# Minibinder design review: an aldolase domain target

The target was a 2-deoxy-5-keto-D-gluconate 6-phosphate aldolase domain-containing protein from Hyphomicrobiales.

Target sequence: MNKTLDLITIGRSSVDLYGSQIGDKTDDMSAARLICRIYEIGIYPDWWKLEPMETDMAWQNACNEVAAHDPHCRGVVVLGLASDEETLGQRLRSAACHPLVKGFAVERTIFGDAARKWLSGQVSDEEAVAIMVGKYSNLCAVWDEARQGAGILDGEKQAK

Starting minibinder: SKLTELVRNLLRSLRRFLNSADGDSDATVTVVFEVLDDDGNDIIVVATFSISSDGDIDFDVFFFYFQ

Here is the predicted structure of the unmutated complex.
Amino acid sequence: MNKTLDLITIGRSSVDLYGSQIGDKTDDMSAARLICRIYEIGIYPDWWKLEPMETDMAWQNACNEVAAHDPHCRGVVVLGLASDEETLGQRLRSAACHPLVKGFAVERTIFGDAARKWLSGQVSDEEAVAIMVGKYSNLCAVWDEARQGAGILDGEKQAK
Amino acid sequence: SKLTELVRNLLRSLRRFLNSADGDSDATVTVVFEVLDDDGNDIIVVATFSISSDGDIDFDVFFFYFQ
Repeated sequence: MNKTLDLITIGRSSVDLYGSQIGDKTDDMSAARLICRIYEIGIYPDWWKLEPMETDMAWQNACNEVAAHDPHCRGVVVLGLASDEETLGQRLRSAACHPLVKGFAVERTIFGDAARKWLSGQVSDEEAVAIMVGKYSNLCAVWDEARQGAGILDGEKQAK
Repeated sequence: SKLTELVRNLLRSLRRFLNSADGDSDATVTVVFEVLDDDGNDIIVVATFSISSDGDIDFDVFFFYFQ
């Protein structure tokens, strides 16, 4: 049994949409329809955490749905799911082109392998730190580059 | 760097959790680290470490980056 998510979060005021990975993923309206249904039952989260979309049209539709229903929503965070860093980078670049997608959250790409090696003694503390820092900083750079290339000015640089 | 120090603290927290686990029952801890980078972007790590009564260790670690 895999991820079918209809979780309502309180305290963080966010909704995580983990669609079933079974079935056709080419429908550019799948995420938007699910967002619409959540609004129809009266749930207005401050944040949406969404899996990477396959196309820019899918992102556009999802973001338009959020904007159409909730002008107070703070935005979307893309959940960086990928088996490798190259694919993850491509998914972050795609998401970063959409102004309502404010950033990313990644789970296993940065931590998992390095942590397992560290626990088993295969790498030192410093080696594990370097691996994780390298991966994390690379993803941040990918994101920043994509936002800049898309011409998105994120809040005119909050009080630097 | 601030990111390096954050990651170092993350690993220290995991080690402390594993050293303190008594193996009697399921144990879990959630830790949160937050720093602002030099450009003012939020860097947040939310880590939940778990150990089951069977001795299995699980990590649920989210690395956030946003403005």

All structures here were predicted, and every binding outcome was computed from them rather than measured.

## Step 1: R15→P and D58→E

On the binder's helix, R15 lay against target W118 and formed a salt bridge with D125. On its third strand, D58 paired with target R108. Our calculations indicated that R15→P with D58→E strongly disfavored complex formation, and the starting design remained the parent sequence.

No reliable pose emerged, so there were no new contacts to read. Proline removes the charge and lacks the backbone NH a helix needs, a plausible cause that could not be separated from D58→E.

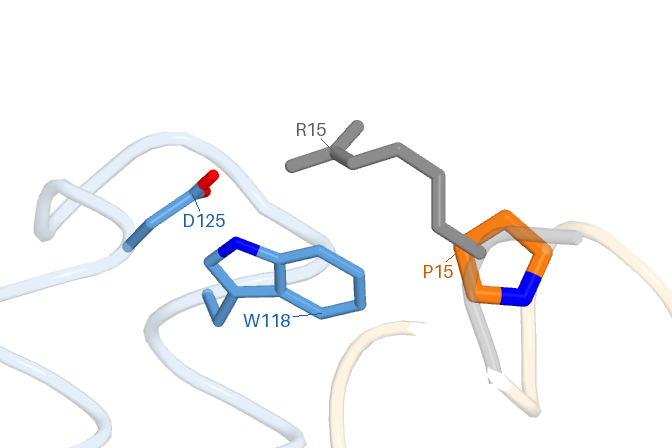
R15→P near target W118 and D125, with the old side chain gray, the new one orange and target residues blue. Dashes in these pictures mark polar contacts in a single prediction; only those that persist from model to model count as bonds in the text.

## Step 2: L14→V and F64→H

Binder L14, on the helix, touched target F111 and W118. On the third strand, F64 met target A105 and hydrogen-bonded through its backbone to Y136. With L14→V and F64→H, the binder ended up with far worse predicted binding, and both were dropped.

V14 reached only W118, H64 held no stable contact, and binder L10 also lost F111. The smaller side chains probably loosened both helix and strand.

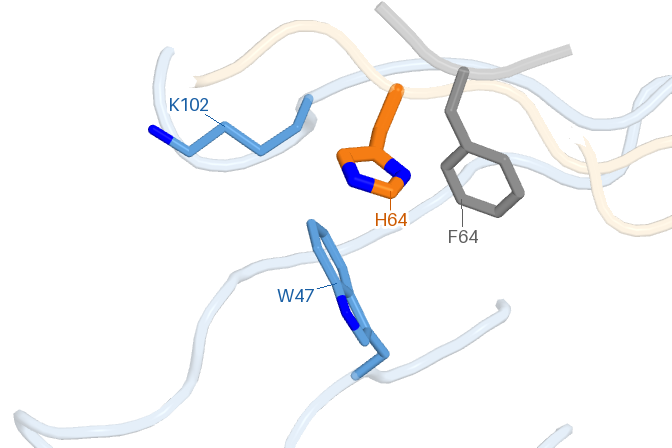
F64→H near target W47 and K102, with the old binder overlaid on the new pose.

## Step 3: V7→M and F64→Y

Binder V7 faced V129, M132 and V133 on a target helix, while F64 rested on target A105. When V7→M and F64→Y were introduced, the computed verdict was improvement, and this became the parent sequence.

M7 traded V129 for target Y136. Y64 kept the old contacts, added target V77 and hydrogen-bonded to target K49. Methionine's flexible reach and tyrosine's hydroxyl could each have helped.

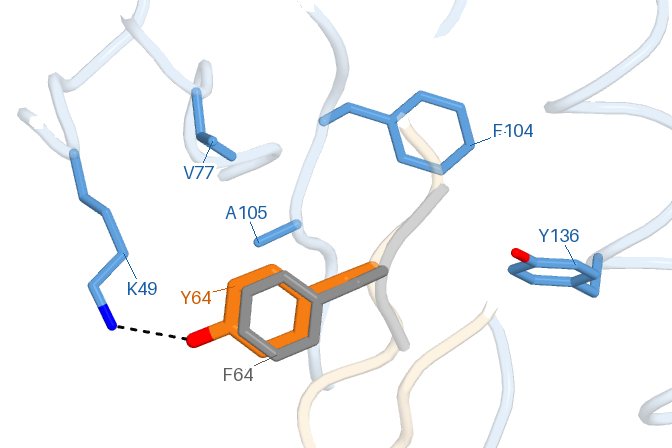
F64→Y among target K49, V77, F104, A105 and Y136.

## Step 4: L14→F and I57→L

Binder L14 sat against target F111 and W118, whereas I57, on the third strand, had no consistent partner. L14→F with I57→L was predicted to be favorable for binding, and both were carried forward.

F14 kept both aromatic neighbors and reached target L119, which L57 only grazed. Binder L18 gained W118, and binder F59 exchanged L119 for target G112. The larger ring may have filled this hydrophobic patch better, though it was not tested alone.

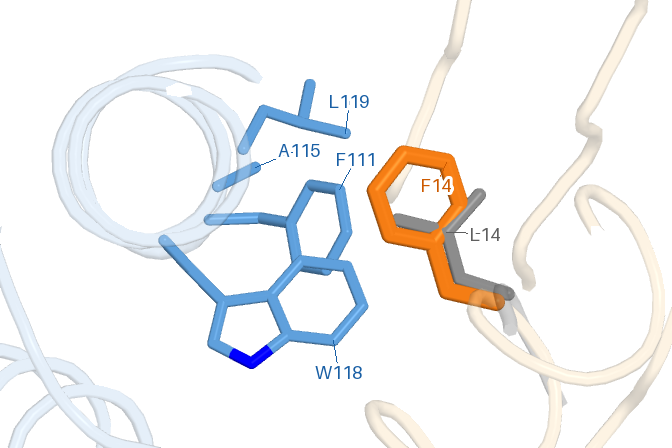
L14→F beside target F111, A115, W118 and L119.

## Step 5: F63→V and Y65→F

Binder F63 and Y65 paired their backbones with target strand residues V106 and F104. The F63 ring touched target I110, F111 and Y136; Y65 nestled among target F104, Y136, C140 and W143 and hydrogen-bonded to D144. Relative to the parent sequence, modelled binding deteriorated with F63→V and Y65→F, so neither was kept.

The strand pairing survived, but V63 lost F111, F65 lost D144, and binder Y64 lost its bond to Y136. Backbone pairing apparently needed support from the side chains.

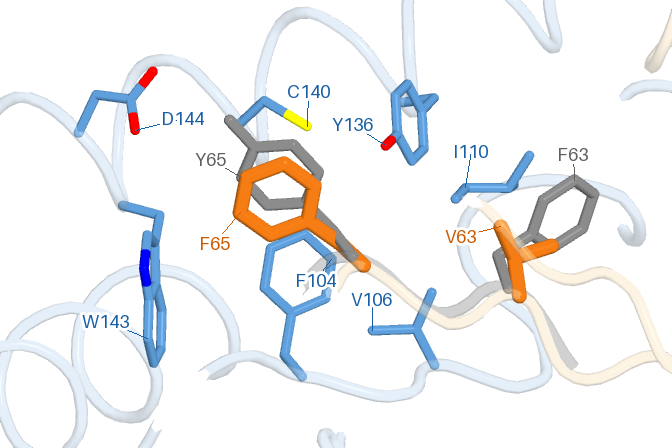
Y65→F and F63→V with target F104, V106, I110, Y136, C140, W143 and D144.

## Step 6: F62→A and Q67→K

Binder F62 leaned on target E107. The terminal Q67 paired its backbone with target K102, hydrogen-bonded to D144 and touched D154. Our calculations indicated that F62→A with Q67→K was roughly neutral toward complex formation, and the parent sequence stood.

A62 still met E107, and K67 kept the backbone bond while trading its other partners for target K157. Neither original side chain appeared essential.

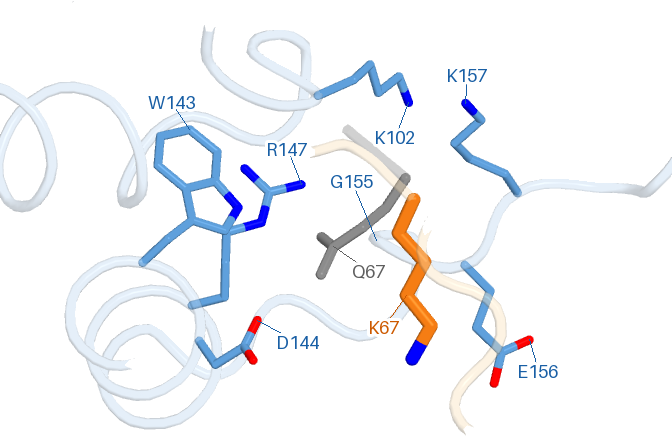
Q67→K near target K102, W143, D144 and K157.

## Step 7: L57→V and F66→W

Binder L57 brushed target L119, and F66, at the end of the third strand, touched target W47 and K102. With L57→V and F66→W, predicted binding ended up worse, and the pair was discarded.

V57 had no lasting contact, while W66 added target V77 and binder Q67 gained a hydrogen bond to target W143. These contacts did not readily explain the decline.

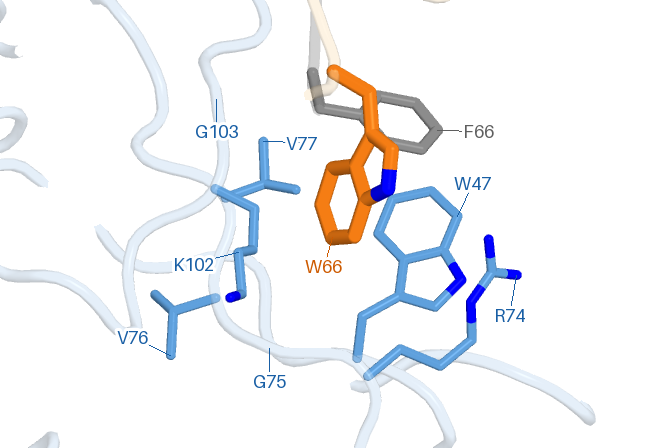
F66→W near target W47, V77, K102 and G103.

## Step 8: F62→I and F66→I

Binder F62 contacted target E107, and F66 contacted target W47 and K102. Once F62→I and F66→I were introduced, the predicted verdict was improvement, and both entered the parent sequence.

I62 added target A105, I66 touched W47 and V77, and binder Q67 gained a hydrogen bond to target W143. Beta-branched isoleucine favors strands and may have steadied this one. The V77 and W143 contacts had also appeared in step 7, so they alone were an unlikely explanation.

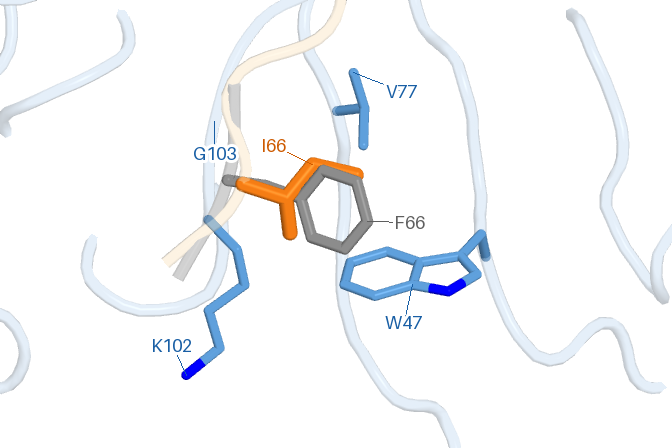
F66→I beside target W47, V77, K102 and G103.

## Step 9: F63→L and I66→L

Binder F63 lay against target I110, F111 and Y136, and I66 against target W47 and V77. F63→L with I66→L was computed to be highly unfavorable for binding and was not retained.

L63 lost I110, and L66 swapped W47 for target G103. On the binder's helix, L10 and F14 lost F111 while M7 and L11 gained target V129. The strand changes seemed to have shifted the helix as well.

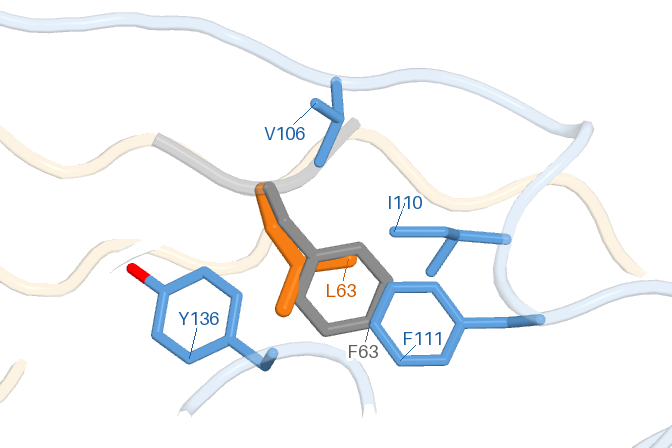
F63→L with target V106, I110, F111 and Y136.

## Step 10: I66→W and Q67→I

Binder I66 touched target W47 and V77, while Q67 hydrogen-bonded to target W143 and D144. Against the parent sequence, expected binding deteriorated with I66→W and Q67→I, and both were set aside.

W66 exchanged V77 for target K102, and I67 lost the side-chain hydrogen bonds but touched target D154. Both backbones bonded to target K160. Tryptophan at 66 had again accompanied a decline, suggesting excess bulk, though it always came with another change.

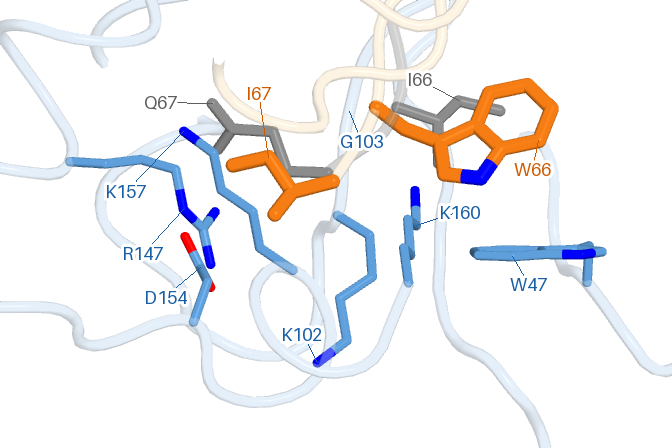
Q67→I and I66→W near target W47, K102, D154 and K160.

## Step 11: L18→I and F59→Y

Binder L18 touched target W118 from the helix, and F59 covered target F111, G112 and A115 from the third strand. Our calculations indicated that L18→I with F59→Y made little difference to complex formation, so the parent sequence stayed.

I18 only skimmed W118 and L119, Y59 kept F111 and A115, and binder L57 settled against target L119. Keeping a ring on F111 may have made the small losses tolerable.

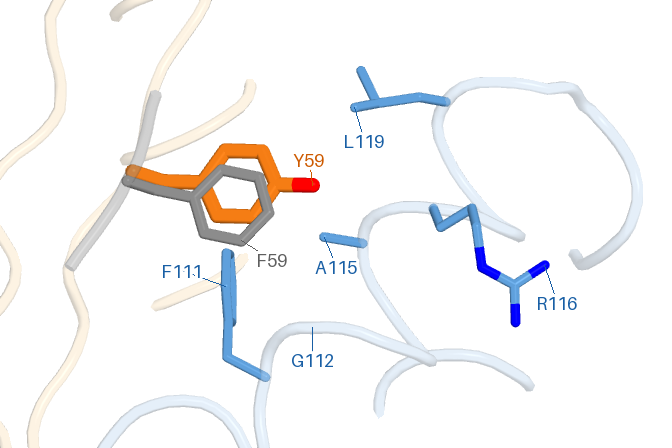
F59→Y beside target F111, G112, A115, R116 and L119.

## Step 12: L18→I and V61→F

Binder L18 met target W118, and V61, on the third strand, met target F111. With L18→I and V61→F, modelled binding ended up far worse, and neither was adopted.

I18 merely grazed target L119. F61 touched target R108 and F111, but binder L10, F14 and F49 all lost F111. Since L18→I had been tolerated in step 11, the likelier cause was the new ring crowding its neighbors away.

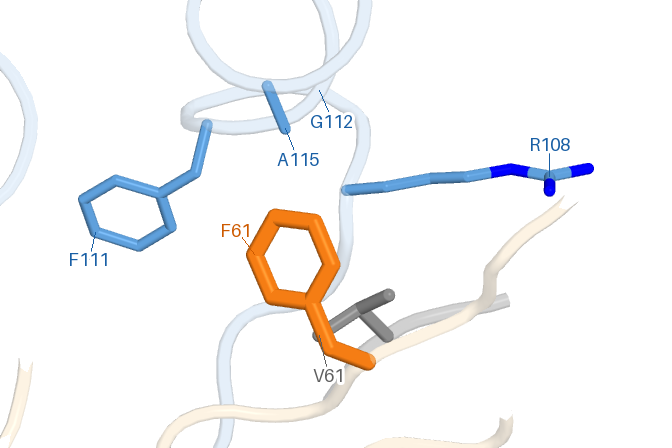
V61→F with target R108, F111, G112 and A115.

## Step 13: L10→M and F14→Y

Binder L10 and F14 shared target F111, with F14 also touching W118 and L119. When L10→M and F14→Y were introduced, the computed verdict was severe impairment, leaving the parent sequence in place.

M10 added target M132, but Y14 and binder F49 lost F111, and binder L18 lost W118. A hydroxyl may have been costly in this nonpolar patch, or the longer methionine may have displaced the helix.

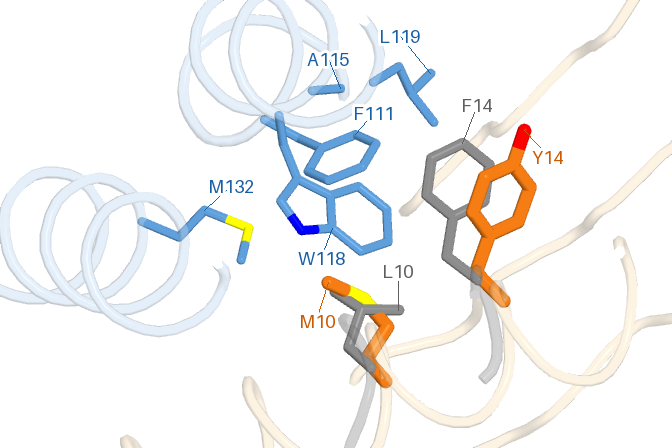
F14→Y and L10→M among target F111, A115, W118, L119 and M132.

## Step 14: Y65→M and I66→E

Binder Y65 occupied the site lined by target F104, Y136, C140, W143 and D144, and I66 touched target W47 and V77. Y65→M with I66→E was predicted to be very unfavorable for binding and was rejected.

M65 kept only F104 and W143, and its backbone bond moved from F104 to target K102. E66 also bonded to K102 and formed a salt bridge with target R147, while binder Y64 lost its hydrogen bonds. The strand had probably slipped out of register, at a cost the salt bridge could not repay.

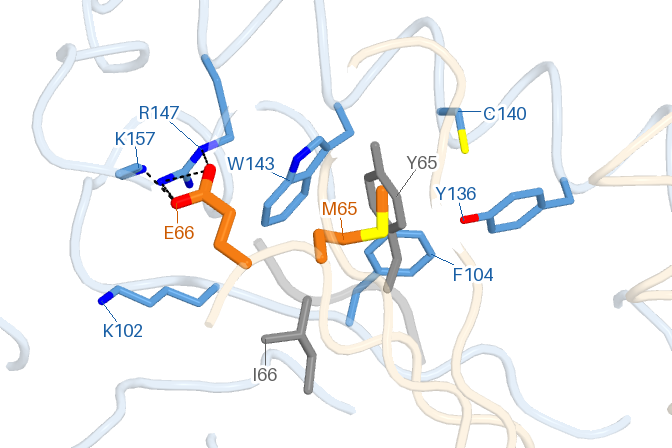
Y65→M and I66→E near target K102, F104, Y136, W143 and R147.

## Step 15: L11→Y and F14→Q

On the binder's helix, L11 touched target W118 and D125, and F14 spanned target F111, W118 and L119. Relative to the parent sequence, predicted binding deteriorated sharply with L11→Y and F14→Q, so both were dropped.

Y11 reached target A128, V129 and M132, but Q14 kept only W118, and binder L10, F49 and F59 lost F111. Polar glutamine, perhaps together with the bulkier Y11, likely broke up the hydrophobic cluster.

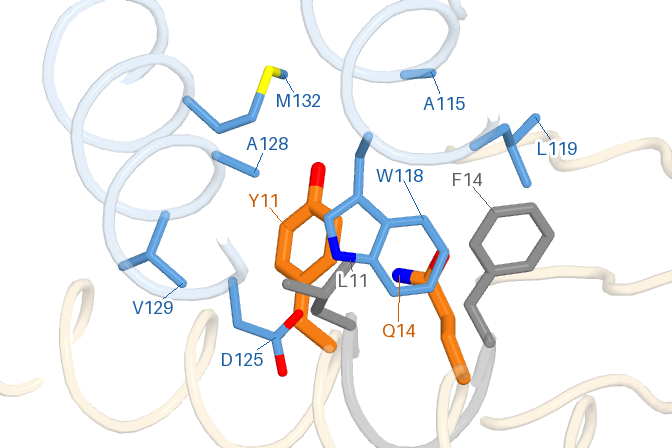
L11→Y and F14→Q with target W118, L119, D125, A128, V129 and M132.

## Step 16: D60→R and Q67→Y

Binder D60 sat near the like charge of target E107, and Q67 hydrogen-bonded to target W143 and D144. Our calculations indicated that D60→R with Q67→Y was about neutral toward complex formation, and the parent sequence was retained.

R60 formed a salt bridge with E107. Y67 kept the backbone bond to target K102 and touched D154 but lost the side-chain hydrogen bonds, and binder I62 lost target A105. Gains and losses may have cancelled, or neither position mattered much.

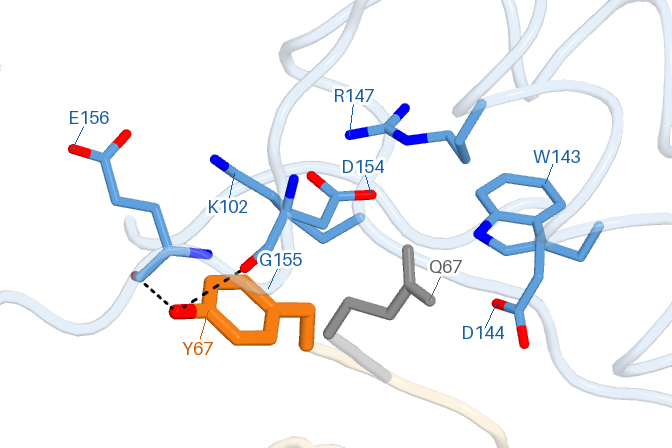
Q67→Y near target K102, W143, D144 and D154.

## The final design: V7→M, L14→F, I57→L, F62→I, F64→Y and F66→I

The best design came from step 8 and included the changes from steps 3 and 4. Its interface was modelled with confidence, and its predicted binding was far better than that of the starting design.

Final sequence: SKLTELMRNLLRSFRRFLNSADGDSDATVTVVFEVLDDDGNDIIVVATFSISSDGDLDFDVIFYYIQ

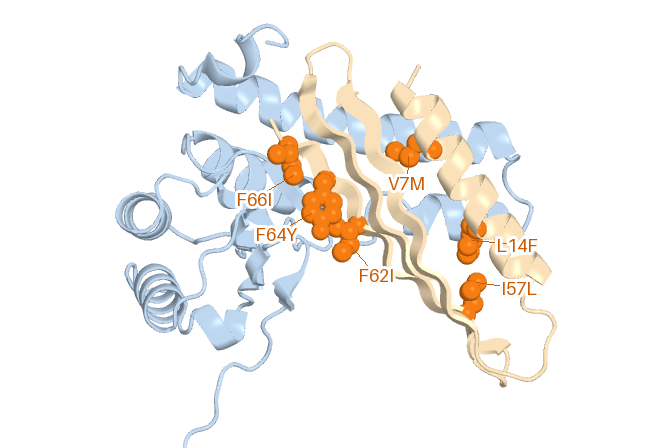
The final complex, with the target pale blue, the binder pale orange and side chains that differ from the start as orange spheres.

## What this target wants from a binder

The predictions favored, above all, a close hydrophobic fit around target F111 and W118. Binder L10, F14, F49, F59, V61 and F63 surrounded F111, while L11, F14, R15 and L18 covered W118, with R15 also pairing with target D125. Most of the large declines coincided with lost F111 contacts. Position 14 did best with a large nonpolar ring, 61 with a small branched residue and 63 with phenylalanine. Further along the helix, a flexible hydrophobic residue at 7 reached target Y136.

They also favored a binder strand paired with target K102, F104 and V106. The best version carried tyrosines at 64 and 65, hydrogen-bonded to target K49 and D144, flanked by isoleucines at 62 and 66. Binder positions 60, 62 and 67 appeared more tolerant, and neither variant with a new salt bridge improved predicted binding.

The predictions argued against proline in the binder's helix, small or polar residues at 14, bulk at 61, tryptophan at 66 and removing the rings at 63 or 65. Because changes always came in pairs, each of these single-position preferences is an inference.